Target, a DUF503 domain-containing protein from Chloroflexota: MHIGACTLTLNIHSSRSLKDKRQILRSITDRLKHRFNVSVSEVDNNNSWTTATLGIVCVSNDKQFTNELISRAINFVNSDRLPIEILDTSTDIISGSN

Starting binder, a nanobody: QVQLQESGGGLVQAGGSLRLSCAASGRTSGLLIMGWFRQAPGKEREFVTAINSDGGYTNYADSVKGRFTISRDNAKNTAYLQMNSLKPEDTAVYYCAGLQFNPDNPTKVDIYWGQGTQVTVSS

Predicted structure:
């Protein structure tokens, strides 16, 4: 079994309020969930108008597939179509013999 | 600290059904994913199915698609696995698991495991 996890620290420099940030994040997370079979959530609750941390998780029995799915999700977030910038990426793969 | 307790395992004839339950207790508010894994004797633990907190993410191993259904009752902090059309190959210890991003280091995932419940499918 394999658990793919990724945290993305985002700069949303067009955001002018917490409301703006929430709207932009909702759009990003909805697009991710629609395109990829992944769990997406905000994992660090800060009061910044312009920064956010997203957590992305998937679980399968195929390590290669899990890695590729996480990579595709990251590439989607990093595309020119989104009004955000990735400041930091941390990935972790947990393989379960124990 | 999250504790998970499975129930509902047992002996069943091929073609039969079982429903497993996994009750979570403790600091459950951070559980993002609940899921089921299984381990047959001499084999590695394998992923069976998982569901996230709002039900928007689900995944099933190919070997159980169409036969198994995961659900979650957040009011009871409980996940359920409905297993239909059981086969001898489904014989294993079934483990419930819970996953959360570590609140002190959100780049890491914490995994909480239940003690397991035996499912035996006779031919």
């Amino acid at each position: 079994m394999h658990i793919g996890a990724c945290t993305l620290t985002l700069n949303i420099h067009s955001s002018r309020s917490l409301k703006d940030k929430r709207q932009i994040l909702r759009s990003i997370t909805d697009r991710l969930k629609h395109r990829f079979n992944v769990s997406v959530s905000e994992v660090d609750n800060n009061n910044s108008w312009t920064t956010a941390t997203l957590g992305i998780v998937c679980v399968s029995n195929d390590k290669q597939f899990t890695n590729e799915l996480i990579s595709r999700a990251i590439n989607f977030v990093n595309s020119d179509r989104l009004p955000i910038e990735i400041l930091d990426t941390s990935t972790d793969i947990i393989s379960g013999s124990n | 600290q999250v504790q998970l307790q499975e129930s509902g395992g047992g002996l069943v004839q091929a073609g039969g059904s079982l429903r497993l339950s996994c009750a979570a207790s403790g600091r459950t508010s951070g559980l993002l994913i609940m899921g089921w894994f299984r381990q047959a004797p001499g084999k590695e633990r394998e992923f069976v199915t998982a569901i996230n907190s709002d039900g928007g993410y689900t995944n099933y191993a190919d070997s159980v698609k169409g036969r198994f259904t995961i659900s979650r009752d957040n009011a009871k902090n409980t996940a359920y696995l409905q297993m239909n059309s059981l086969k001898p190959e489904d014989t294993a210890v079934y483990y419930c698991a819970g996953l959360q991003f570590n609140p002190d280091n959100p780049t890491k995932v914490d995994i909480y495991w239940g003690q397991g419940t035996q499912v035996t499918v006779s031919s």

The site lay mainly on the target's strands, where Ile3, Ala5, Val57 and Ile94 offered nonpolar surface and Ser39 and Ser41 offered hydroxyls. The nanobody, numbered sequentially here, met it with all three CDR loops and several aromatic framework residues. All structures and outcomes were computed by modelling the complex, and none was measured.

## Design 1

Asp54→Gln + Phe101→Val + Val109→Leu altered a residue grazing target Lys33, a ring lying across target Ala5, Thr7, Val43, Gly55 and Val57, and a contact with target Ile94. Predicted affinity fell sharply. No reliable pose emerged; losing the broad ring was a plausible but unisolated cause.

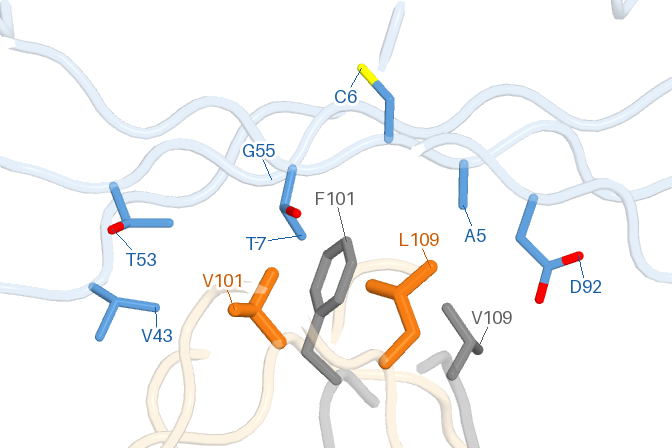
Phe101→Val and Val109→Leu near target Ala5, Thr7 and Val43, with old side chains gray, new ones orange and target residues blue. These views use one predicted model apiece and draw its polar contacts as dashes; only those that persist from model to model count as bonds in the text.

## Design 2

In Asn52→Arg + Tyr57→Trp + Leu99→Val, the original residues touched target Ser39, the target's Asn37–Val59 region and target Ile3, respectively. The variant was predicted to perform far worse than the baseline. It could not be placed confidently, perhaps because two enlarged side chains crowded CDR2.

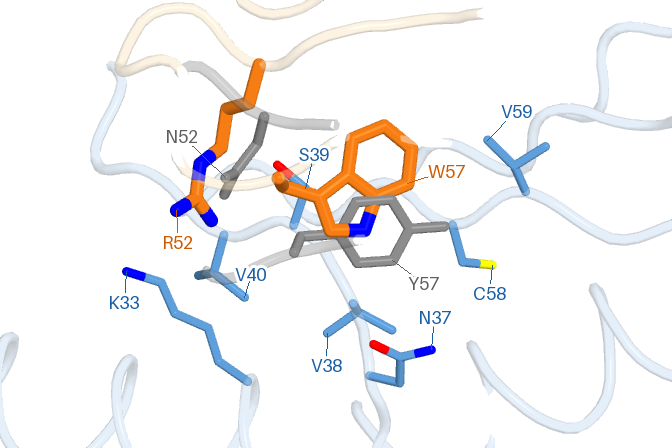
Tyr57→Trp and Asn52→Arg near target Asn37, Ser39 and Val59.

## Design 3

Leu32→Gln replaced a CDR1 side chain resting on target Val57. This binder outperformed the baseline in the prediction and took its place. Gln32 hydrogen-bonded to target Ser41 and the Pro106 backbone to target Thr7, which Phe101 left. An amide probably suited the nearby serines better than a hydrocarbon.

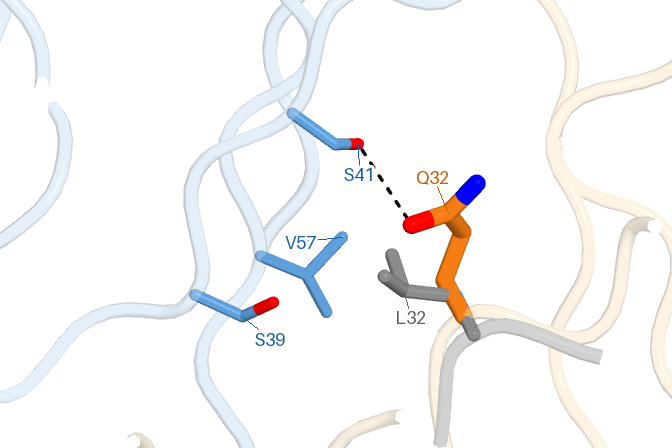
Leu32→Gln near target Ser39, Ser41 and Val57.

## Design 4

Gln32→Tyr exchanged the amide bonded to target Ser41 for a phenol. For predicted binding, this was very harmful. Tyr32 hydrogen-bonded to target Ser39 and the Val40 backbone, but Pro106 lost its bond to target Thr7 and Thr107 left target Ser90. The ring may have gained its contacts at the expense of CDR3's fit.

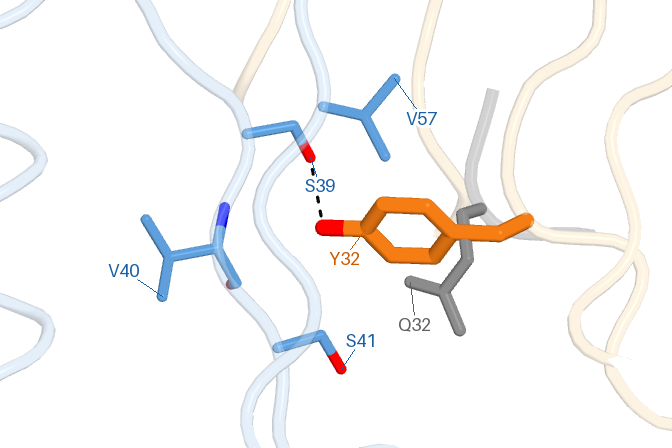
Gln32→Tyr near target Ser39, Val40, Ser41 and Val57.

## Design 5

Thr58→Ser + Leu99→Trp changed a residue with a backbone hydrogen bond to target Asn37 and another lying against target Ile3. Modelled affinity dropped steeply. Trp99 still reached Ile3, but Ser58 made no lasting contact and Asn52 lost its bond to target Ser39. The bulky indole or a loosened CDR2 could have been responsible.

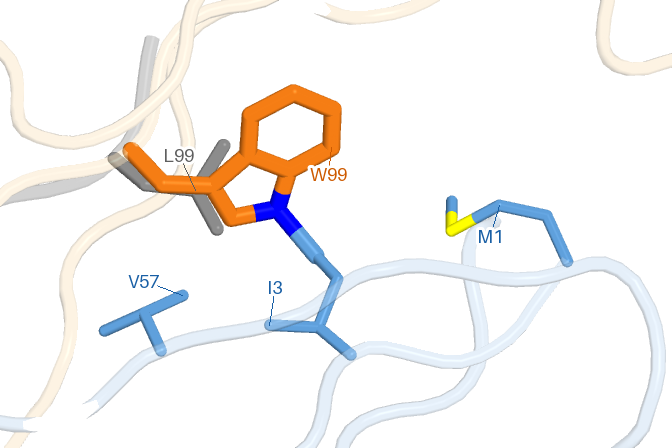
Leu99→Trp near target Met1, Ile3 and Val57.

## Design 6

Phe101→Leu removed the ring covering target Ala5, Val43, Gly55 and Val57. The variant fared far worse than the baseline in the model. Leu101 kept all but Ala5, suggesting that hydrophobicity alone was insufficient and that this patch of small residues needed a flat ring's reach.

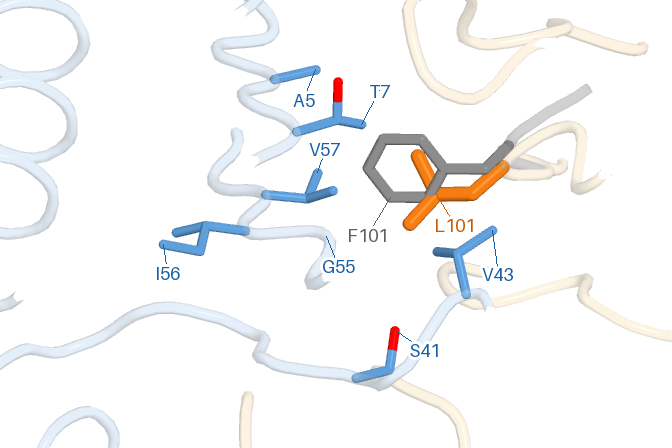
Phe101→Leu near target Ala5, Val43, Gly55 and Val57.

## Design 7

Ile33→Phe + Leu99→Ala enlarged the side chain on target Val57 and shortened the one on target Ile3. This binder was predicted to underperform the baseline by a wide margin. No dependable pose was found, leaving crowding at 33 and a gap at 99 as possible causes.

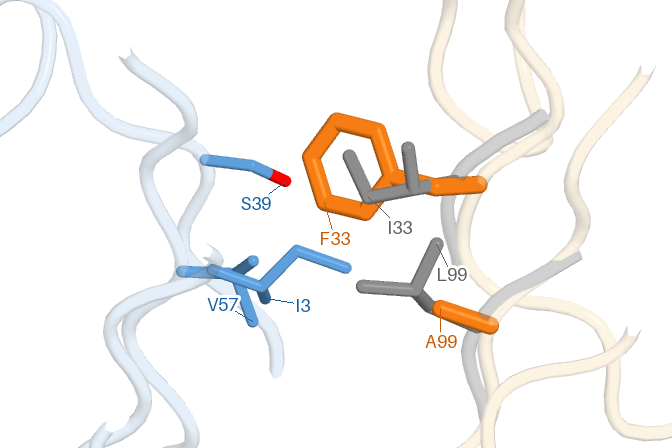
Ile33→Phe and Leu99→Ala near target Ile3 and Val57.

## Design 8

Ile33→Val + Asn52→Ser trimmed one residue touching target Val57 and another hydrogen-bonded to target Ser39. The pair was beneficial for predicted binding and was carried forward. Val33 kept its contact, while Ser52 only brushed Ser39. Gln32 now lay against target Ser41 and bonded instead to Ser39 and the Gly55 backbone, possibly using room freed by its smaller neighbours.

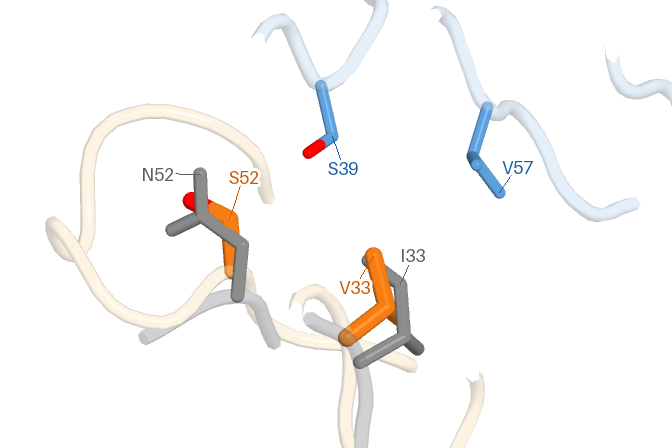
Ile33→Val and Asn52→Ser near target Ser39 and Val57.

## Design 9

Ser52→Leu + Asp54→Asn + Tyr57→Gln altered a light contact with target Ser39, a salt bridge to target Lys33, and a ring that covered target Asn37 to Ser39 and bonded to the Val59 backbone. Computed affinity declined greatly. The pose shifted, Leu52 spread onto target Val57 and Val59, and Gln57 retained only Asn37. The salt bridge and Gln32's hydrogen bonds vanished, which the new packing apparently could not offset.

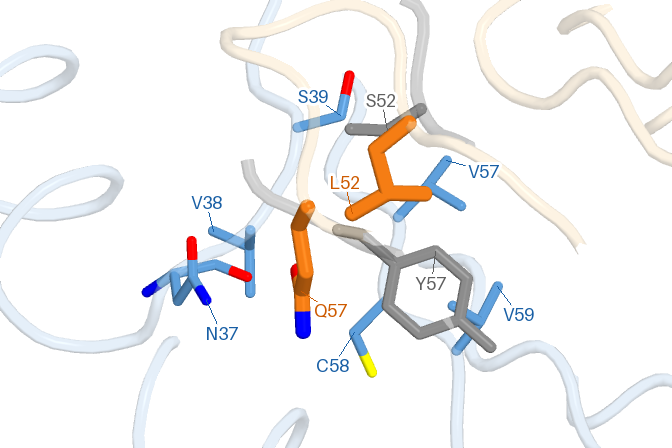
Tyr57→Gln and Ser52→Leu near target Asn37, Ser39 and Val59, with the old binder laid onto the new pose.

## Design 10

Gln32→Lys + Tyr57→Phe + Val109→Phe replaced the hydrogen-bonding partners of target Ser39, Gly55 and Val59, and a residue touching target Ala5 and Ile94. Predicted performance was far below the baseline's. Without a trustworthy pose, the loss of amide and hydroxyl could not be separated from the added bulk at 109.

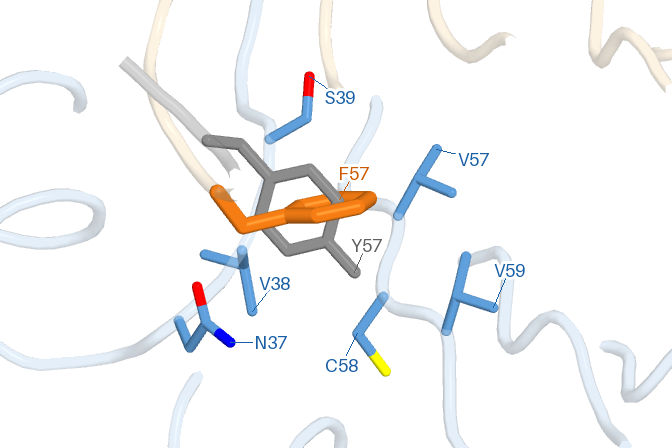
Tyr57→Phe near target Asn37, Ser39 and Val59.

## Design 11

Val33→Tyr + Ser52→Asn enlarged the residues beside target Val57 and Ser39. In the prediction, this binder trailed the baseline badly. It had no convincing pose. Since Asn52 had been accommodated earlier, the ring at 33 was the likelier cause, echoing design 7.

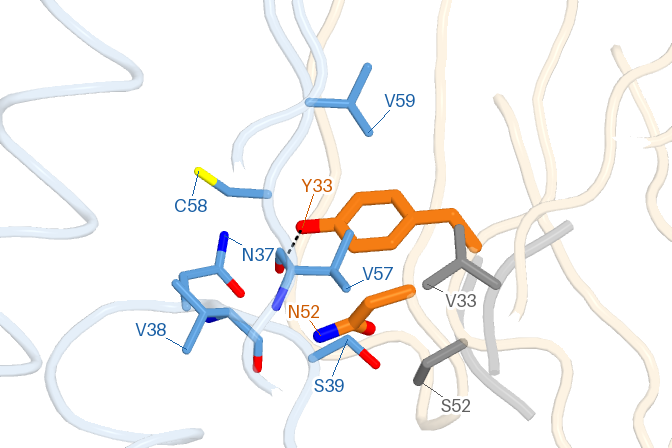
Val33→Tyr and Ser52→Asn near target Ser39 and Val57.

## Design 12

Thr58→Ile + Asn59→Phe + Thr107→Ser changed residues hydrogen-bonded to target Asn37 and the target Val59 backbone, and one resting on target Ser90. The combination was very detrimental to modelled binding. Both bonds disappeared, Ser107 only skimmed the target, and Val109 and Ile111 left target Ala5 and Ile3. Phenylalanine's inability to replace an amide's hydrogen bond may have contributed.

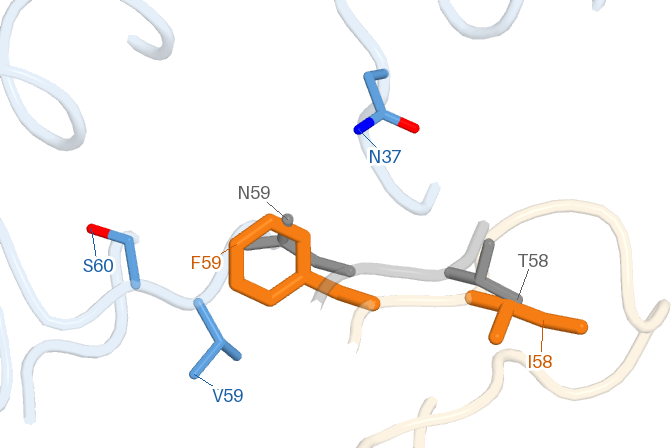
Asn59→Phe and Thr58→Ile near target Asn37, Val59 and Ser60.

## Design 13

Gln32→Leu + Asp54→Trp + Pro106→Val replaced the polar partners of target Ser39, Gly55 and Lys33, and a proline grazing target Thr7, Val43 and Asp44. Expected affinity fell a long way. Val106 settled against Val43 and Asp44, but Leu32 made only glancing contacts and Trp54 none that persisted. The lost hydrogen bonds and salt bridge probably outweighed the packing gained.

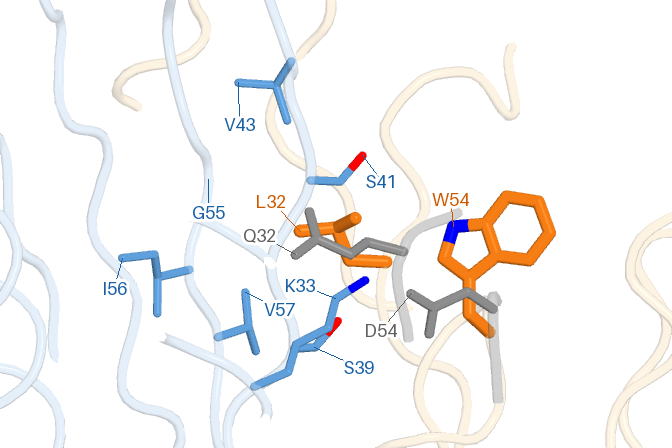
Gln32→Leu and Asp54→Trp near target Lys33, Ser39 and Gly55.

## Design 14

Ser52→Gly + Pro106→Thr changed residues in faint contact with target Ser39 and with target Thr7, Val43 and Asp44. The variant was predicted to perform on par with the baseline, which was retained. Gly52 stayed marginal and Thr106 lay against Val43 and Asp44, suggesting that neither original side chain was essential.

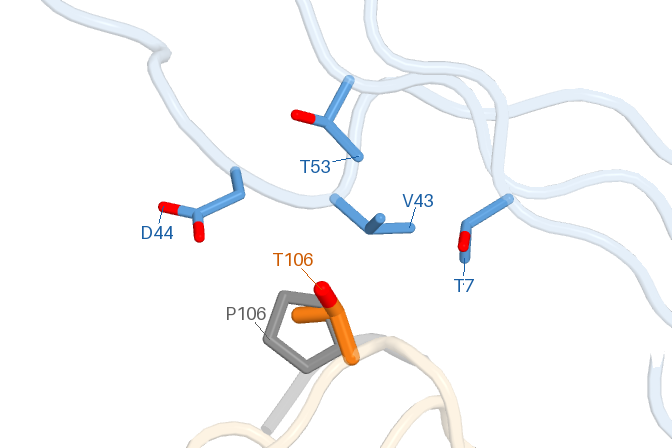
Pro106→Thr near target Thr7, Val43 and Asp44.

## Design 15

Phe101→Trp + Thr107→Ser enlarged the ring on the target's Ala5–Val57 patch and trimmed the residue on target Ser90. This binder underperformed the baseline in the model. Trp101 added target Thr7 to its contacts, but Ser107 loosened and Val109 left target Ile94. Either the larger ring or the missing methyl may have unsettled CDR3.

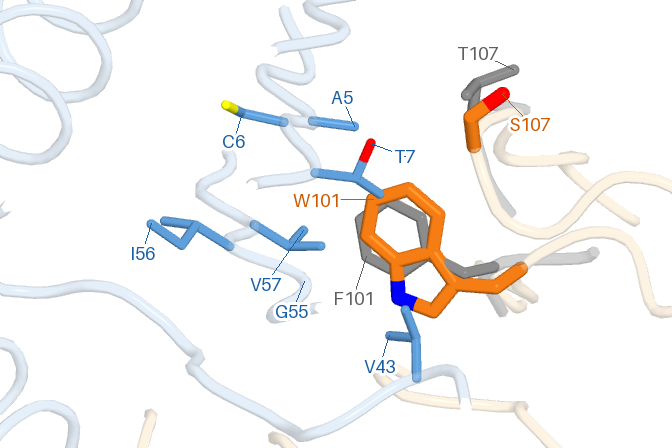
Phe101→Trp and Thr107→Ser near target Ala5, Thr7, Val43 and Val57.

## Design 16

Ser52→Phe + Asn59→Ser replaced a residue skimming target Ser39 and the amide bonded to the target Val59 backbone. The pair was strongly unfavorable for predicted binding. Phe52 covered target Ser39 and Val57 to Val59, while Ser59 made no hydrogen bond. Gln32 traded its Ser39 and Gly55 bonds for one to target Ser41. As in design 9, bulk at 52 may have displaced it.

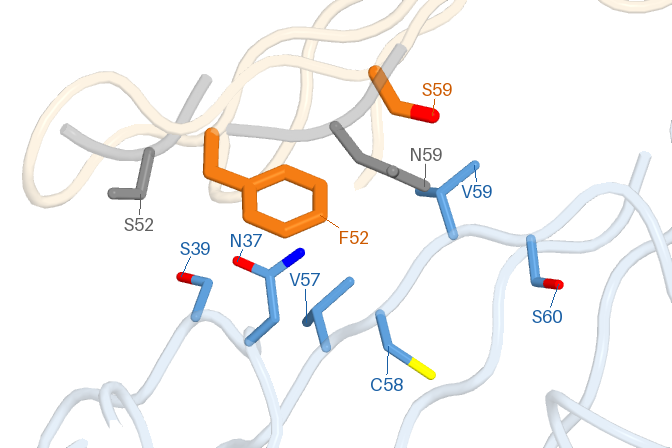
Ser52→Phe and Asn59→Ser near target Ser39, Val57 and Val59.

## Design 17

Gly56→Ser + Thr58→Ile + Val109→Leu changed a residue without stable contact, one bonded through its backbone to target Asn37, and one touching target Ala5 and Ile94. Predicted affinity rose, and this became the baseline. Ser56 brushed target Lys33, while Ile58 and Leu109 kept their predecessors' contacts. Leucine may have filled its nonpolar site better, but the contacts did not explain the gain.

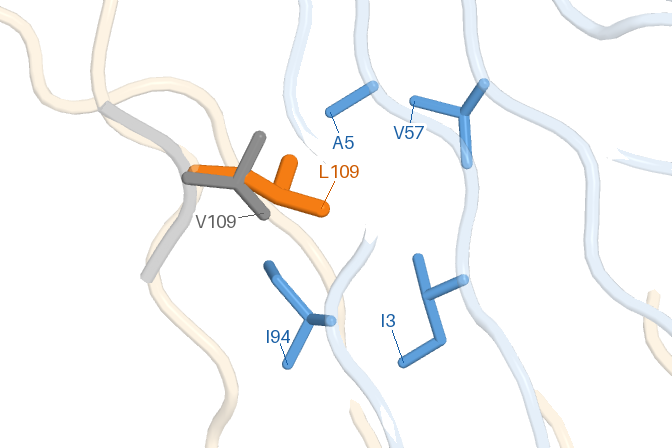
Val109→Leu near target Ile3, Ala5, Val57 and Ile94.

## The resulting binder

Design 17 was the best overall: QVQLQESGGGLVQAGGSLRLSCAASGRTSGLQVMGWFRQAPGKEREFVTAISSDGSYINYADSVKGRFTISRDNAKNTAYLQMNSLKPEDTAVYYCAGLQFNPDNPTKLDIYWGQGTQVTVSS

It carried Leu32→Gln + Ile33→Val + Asn52→Ser + Gly56→Ser + Thr58→Ile + Val109→Leu. Its interface was modelled with confidence, and it was predicted to bind far better than the starting nanobody.

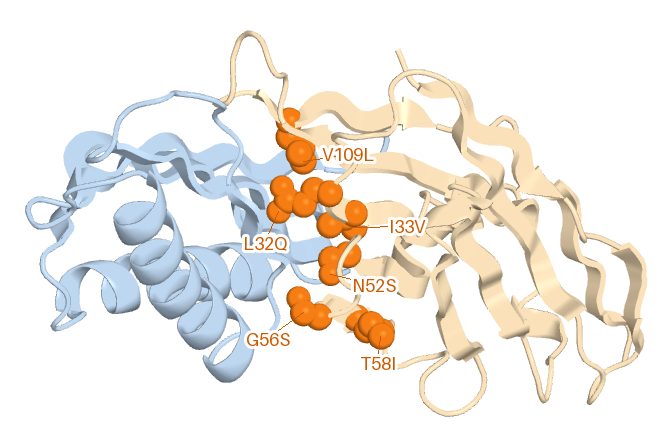
The final complex, with the target pale blue, the binder pale orange and side chains that differ from the start as orange spheres.

The predictions favored closely fitted nonpolar side chains on the target's strands. Phe101 covered the patch around target Ala5, Val43, Gly55 and Val57, while Leu99, Leu109 and Ile111 together met target Ile3, Ala5 and Ile94, and Thr107 met Ser90. Framework Phe37, Phe47 and Trp113 added packing around target Met1 and Val59.

Polar groups were favored at specific points: Gln32 for target Ser39 and the Gly55 backbone, Asp54 for target Lys33, and Tyr57 and Asn59 for the target Val59 backbone. Small residues at binder positions 33 and 52 seemed to leave Gln32 room. Only positions 32 and 101 were tested singly, so the other preferences were less certain.

The predictions argued against rings at binder positions 32, 33 and 52, against shrinking Phe101, and against trading those polar partners for extra packing, since added contacts repeatedly accompanied weaker predicted binding.